Changing a nanobody against a Cytophagales transposase

The target is a transposase from Cytophagales, possibly a single domain of it: MFDGASFPKALDEQTFESWLENGRHSRIPFNFLLILWDDIEGEYEPVYVSEREEIHKYDRYTNTPGRQLLVAAYDLYSESRLV

The starting nanobody, numbered sequentially along its chain: QVQLQESGGGLVQAGGSLTLSCAVSGLISSIKLMGWFRQAPGKEREFVAAINLLVGDTYYTDSVKGRFTISRDNAKNTVFLQMNSLKPEDTAVYYCAANRGLNIIRLVVRNEADYWGQGTQVTVSS

In silico complex, binder last:
Amino acid sequence: MFDGASFPKALDEQTFESWLENGRHSRIPFNFLLILWDDIEGEYEPVYVSEREEIHKYDRYTNTPGRQLLVAAYDLYSESRLV
Amino acid sequence: QVQLQESGGGLVQAGGSLTLSCAVSGLISSIKLMGWFRQAPGKEREFVAAINLLVGDTYYTDSVKGRFTISRDNAKNTVFLQMNSLKPEDTAVYYCAANRGLNIIRLVVRNEADYWGQGTQVTVSS
Repeated sequence: MFDGASFPKALDEQTFESWLENGRHSRIPFNFLLILWDDIEGEYEPVYVSEREEIHKYDRYTNTPGRQLLVAAYDLYSESRLV
Repeated sequence: QVQLQESGGGLVQAGGSLTLSCAVSGLISSIKLMGWFRQAPGKEREFVAAINLLVGDTYYTDSVKGRFTISRDNAKNTVFLQMNSLKPEDTAVYYCAANRGLNIIRLVVRNEADYWGQGTQVTVSS
């Protein structure tokens, strides 16, 4: 399911798992984990959303002015990759 | 760096309304999340509301949903907290907070912010 090496600047599996756990145990009921690349800070960042429609707000066309790129999106509980 | 200055606090009767403002200055382009926290006497500081400045999504603690609204004025680099239907249990010092990253869990669940304001007192009398 998760393959950190498939990310251009490799993502650590332990970090990914902690992001899943944090989202699953949030008192805000999130359903999706998005992984963005922050070109300014040179790191991946998690973003949590509740609705599937919110994912497209973060694709590169929606975020053109910023330096954040949507790299992946996962169902938070099944770990199915959606992007 | 980044400076946050709250304003708009005061004394209000129960059922009343109040608007808090947080002016952001300094390296404001680095800020991606902003939020409001509050701390009542004898309690730990708790999350109230947050906004994702990249896409505009908002988040609220359960006790304020439907009564409080977080918003922003992009032209003025200001974030607001509109507080309606105020209750005595809303009495607290309200703090503005800001993060350079998009990880909302860090702000909302772990109460971790890169920058904090000085706080503004809100007192709701019965």

Every structure and binding outcome here comes from computation rather than experiment.

Problem: Does D57->F in the binder's CDR2 reduce predicted affinity?

Solution: Yes, affinity seems to decrease. D57 forms a salt bridge with target K57, though it lies near the like-charged target E54. Phenylalanine cannot keep that bridge, and the variant has no reliable pose. The starting design remains the parent, the best design so far.

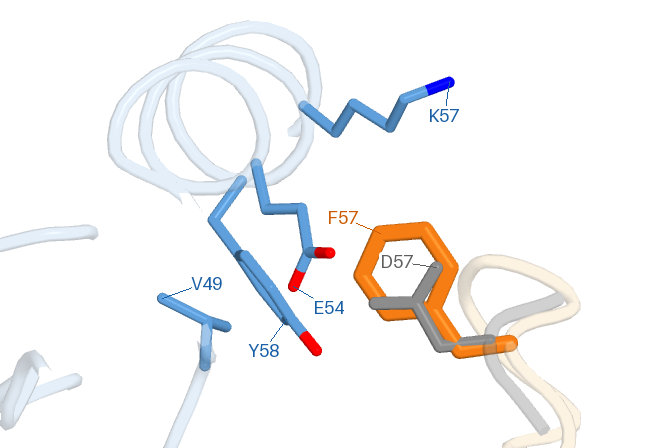
D57->F near target E54, K57 and Y58, with the old side chain gray, the new one orange and target residues blue. In every panel, a dashed line is a polar contact in that particular model; the text goes by what most predictions agree on, which may be fewer bonds.

Problem: Determine whether predicted binding rises after K32->E in CDR1 with N103->A in CDR3.

Solution: No, it falls sharply. K32 pairs with target D38 and E45, while N103 rests against target P46. Glutamate would face two acids, which may explain why no convincing pose emerges, although alanine could also contribute. Neither change is kept.

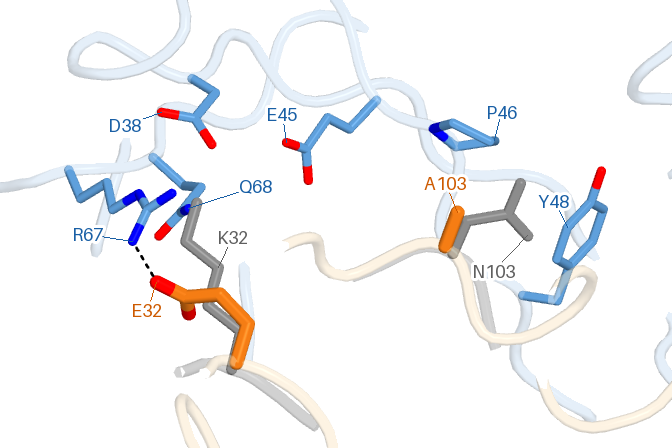
K32->E and N103->A near target D38, E45 and P46.

Problem: True or false: relative to the parent, Y59->R in CDR2 would favor binding.

Solution: True, as modelled. Arginine keeps tyrosine's contact with target F30, and its long, polar side chain adds a hydrogen bond to target S50. In CDR3, I105 gains contact with target S26, and V109 with target I28. This variant becomes the parent.

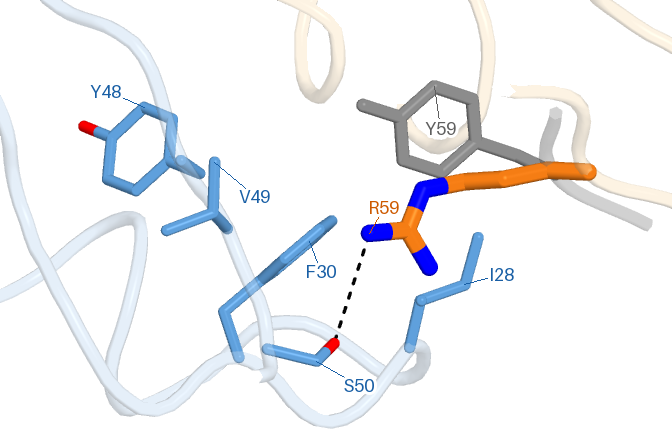
Y59->R near target F30 and S50.

Problem: Would N52->Q with R59->Y, both in CDR2, be a gain or a loss for binding?

Solution: A large predicted loss. Q52 retains the hydrogen bond to target Y58. Y59 touches target I28 and F30, but the bond to S50 and the recent CDR3 contacts disappear. The longer glutamine may add to the cost of reverting position 59. The parent stays.

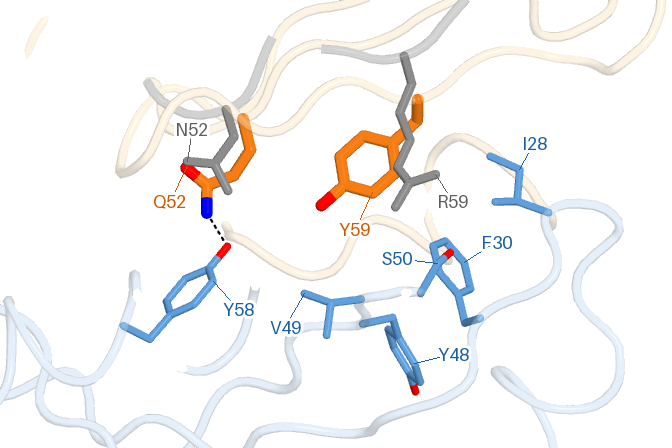
N52->Q and R59->Y near target F30, S50 and Y58.

Problem: Do V55->I in CDR2, with L102->V and V109->P in CDR3, improve affinity?

Solution: No, they greatly reduce predicted affinity. In the parent, V55 lies against target K57 and Y58, L102 makes a backbone hydrogen bond to target E45 and touches V47 and Q68, and V109 meets target I28. The variant finds no dependable pose. Proline might distort CDR3, but no change is isolated, and all are dropped.

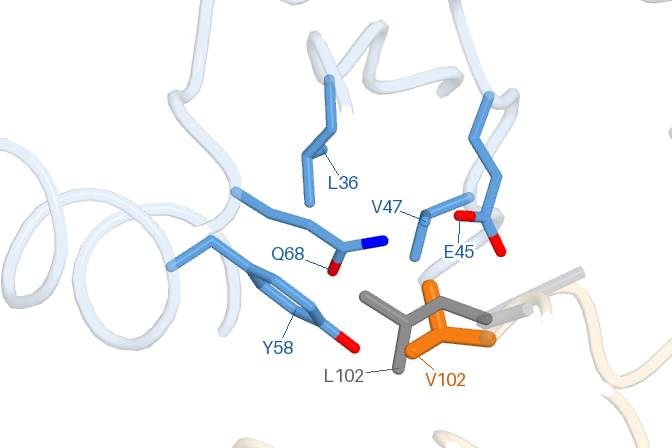
L102->V near target E45, V47 and Q68.

Problem: May I ask whether D57->F, now alongside R59, is bad news for binding?

Solution: Yes, the prediction is very bad news. The ring settles against target E54 and K57, but in this parent that contact apparently cannot replace the salt bridge. D57 stays.

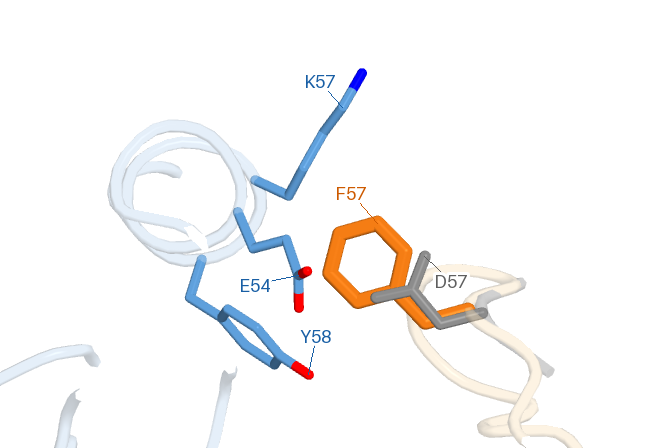
D57->F near target E54 and K57.

Problem: Do V55->L, D57->Q and the CDR3 change V108->E reduce predicted affinity?

Solution: Yes, it seems to drop steeply, and the pose is uncertain. Leucine adds bulk by target K57 and Y58, and glutamine removes the charge that pairs with K57. V108 has a backbone bond to target R27 and touches the nonpolar I28, a poor partner for glutamate. Any of these could matter, and none is kept.

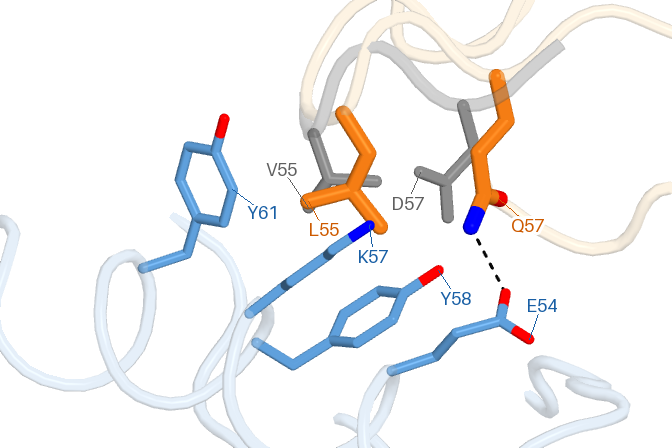
V55->L and D57->Q near target E54, K57 and Y58.

Problem: Determine whether predicted binding rises after V55->D with R59->I.

Solution: No, it falls a long way, with no trustworthy pose. Aspartate puts a charge where valine meets target K57 and Y58, and isoleucine cannot supply arginine's hydrogen bond to target S50. Either might be responsible. The parent is unchanged.

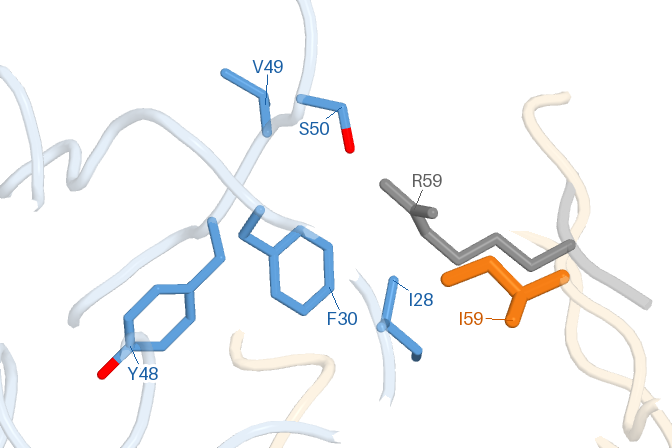
R59->I near target F30 and S50.

Problem: True or false: R59->S with R110->Y in CDR3 would favor binding.

Solution: False; the pair is predicted to disfavor it. Y110 preserves a hydrogen bond to target N22, but the short S59 only grazes target I28 and loses F30 and S50. Binder V108 also loses its backbone bond to target R27. Position 59 probably needs more reach, and the parent stands.

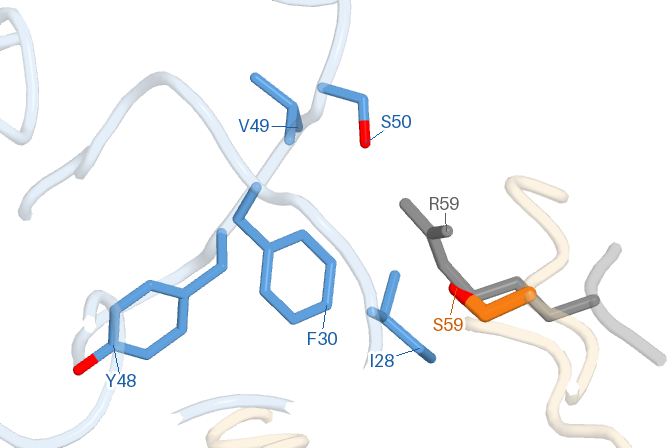
R59->S near target I28, F30 and S50.

Problem: Would V55->T with V109->D be a gain or a loss for binding?

Solution: A predicted gain. Threonine, similar in shape to valine, stays against target K57 and Y58. D109 trades contact with target I28 for hydrogen bonds to S26 and the R27 backbone, plus a salt bridge with R27. Binder R59 now pairs with target E54. The acid's fit to this polar loop is a plausible cause, though untested alone. Both changes enter the parent.

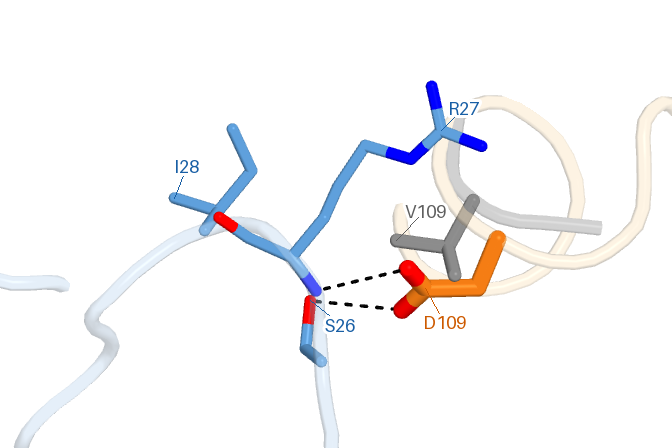
V109->D near target S26, R27 and I28.

Problem: Is R59->K a gain-of-affinity substitution?

Solution: No, predicted affinity is about unchanged. Lysine keeps the salt bridge with target E54 and touches I28 and F30, so either long, basic side chain seems to serve. The parent keeps R59.

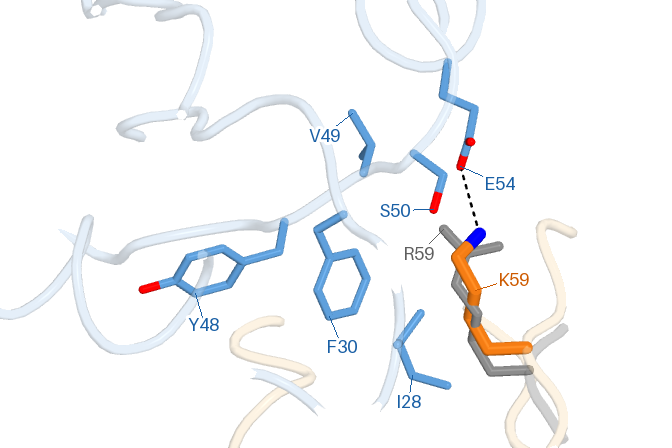
R59->K near target I28, F30 and E54.

Problem: May I ask whether D57->F, R59->Y and the CDR3 change N99->D are together bad news for binding?

Solution: No, they are predicted to be good news. F57 gives up the salt bridge but spreads across target E51, E53, E54 and K57. Y59 lies against target I28 and F30 and hydrogen-bonds to E54 in place of arginine's bridge, while binder T55 also bonds to E54. Position 99 has no stable target contact before or after. Phenylalanine lost twice earlier, so its value seems to depend on its neighbors. All three changes carry forward.

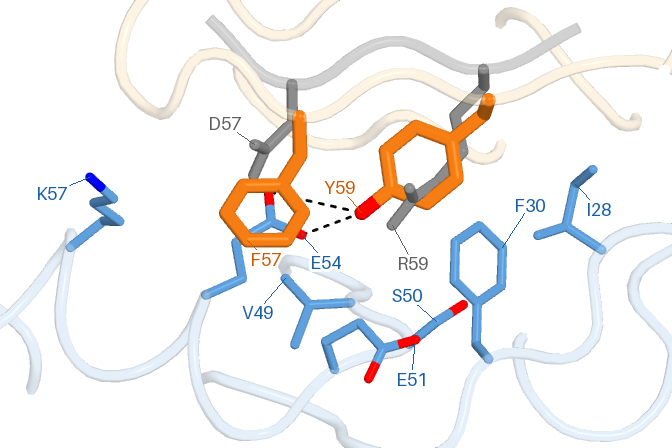
D57->F and R59->Y near target I28, F30, E51, E54 and K57.

Problem: Do N52->S, T55->V and F57->D reduce predicted affinity?

Solution: No, it seems steady. S52 loses the hydrogen bond to target Y58, and binder positions 55 and 59 lose theirs to target E54. Perhaps in compensation, D57 pairs with target K57 and bonds to Y58, and binder K32 regains its bridges to target D38 and E45. The parent is retained.

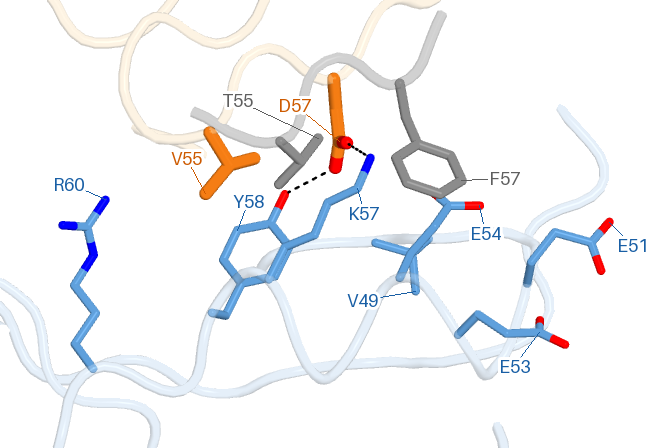
T55->V and F57->D near target E54, K57 and Y58.

Problem: Determine whether predicted binding rises after T55->L with L102->R.

Solution: No, it falls sharply. R102 gains a salt bridge with target E45 and a hydrogen bond to Q68, but loses the backbone bond to E45. L55 reaches target Y61 but cannot bond to E54. Binder Y59 also lets go of E54, and F57 leaves target E51 and E53. The added bulk may shift both loops. Neither change is kept.

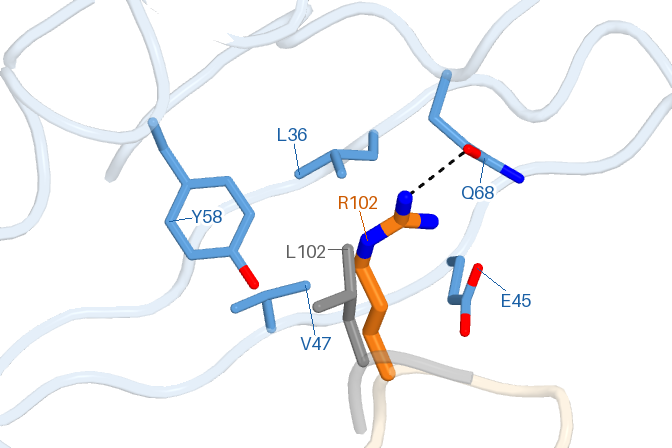
L102->R near target L36, E45, V47 and Q68.

Problem: True or false: T55->V with F57->D, leaving N52 in place, would favor binding.

Solution: False; predicted binding is essentially unaffected. Again the bonds to target E54 give way to salt bridges from binder D57 and K32. The similar result with S52 suggests that asparagine is dispensable in this setting. The parent stays.

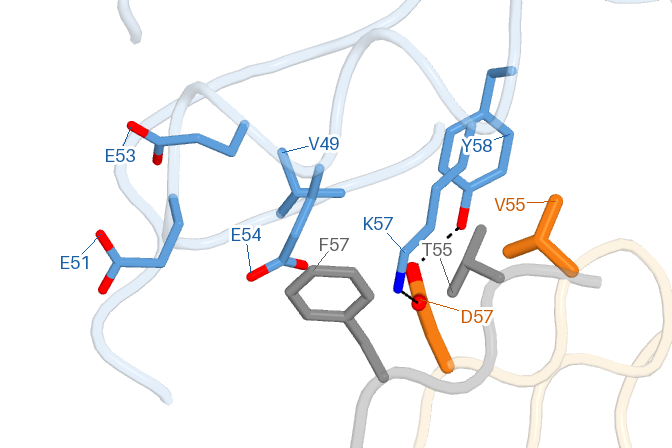
T55->V and F57->D near target E51, E54, K57 and Y58.

Problem: Would F57->Y be a gain or a loss for binding?

Solution: Neither, by prediction. Tyrosine keeps contact with target E51 and E54 but not E53 or K57, and its hydroxyl gains no hydrogen bond to the target. F57 stays.

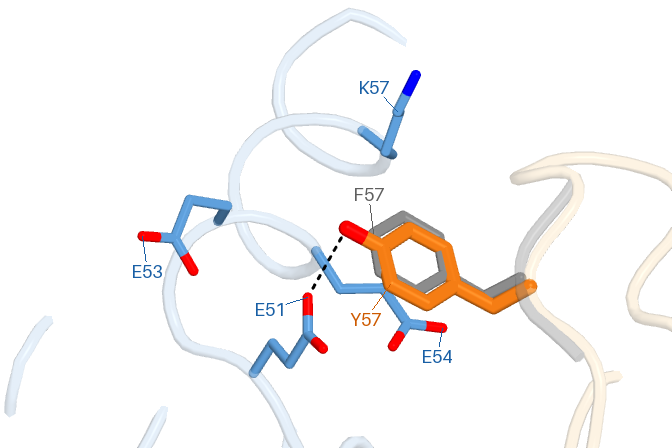
F57->Y near target E51, E53, E54 and K57.

The best design carries V55->T, D57->F, N99->D and V109->D, with tyrosine restored at 59. It has a confidently modelled interface and is predicted to bind far better than the start: QVQLQESGGGLVQAGGSLTLSCAVSGLISSIKLMGWFRQAPGKEREFVAAINLLTGFTYYTDSVKGRFTISRDNAKNTVFLQMNSLKPEDTAVYYCAADRGLNIIRLVDRNEADYWGQGTQVTVSS

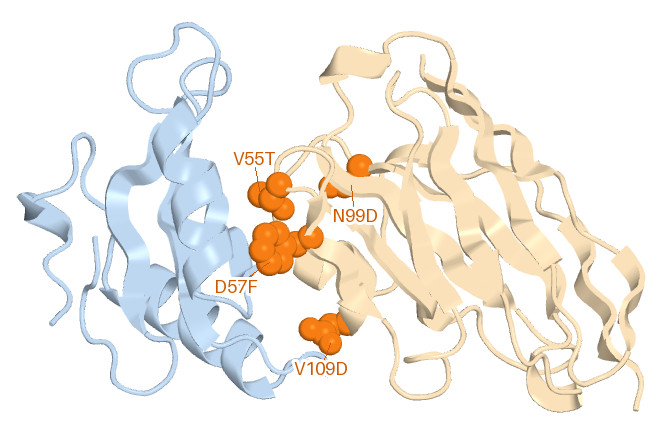
The final complex, with the target pale blue, the binder pale orange and side chains that differ from the start as orange spheres.

The predictions favor nonpolar cover for target I28, F30 and Y48, supplied between them by binder Y59, I104, I105 and V108, with backbone bonds from L102 and N103 to target E45. They also favor aspartate at binder 109, facing target S26 and R27, though it arrived together with T55.

Along the target helix bearing E54, K57 and Y58, binder T55 with F57 does about as well as V55 with D57, and tyrosine can replace F57. Binder 59 suits a large side chain that can hydrogen-bond, whether tyrosine, arginine or lysine, depending on its neighbors.

The predictions disfavor F57 introduced alone into the early designs. Variants also lose with an acid at binder 32 or 108, a larger or charged residue at 55, serine or isoleucine at 59, a replacement for L102, or proline at 109. Those changes all came in combinations, so their individual costs remain uncertain.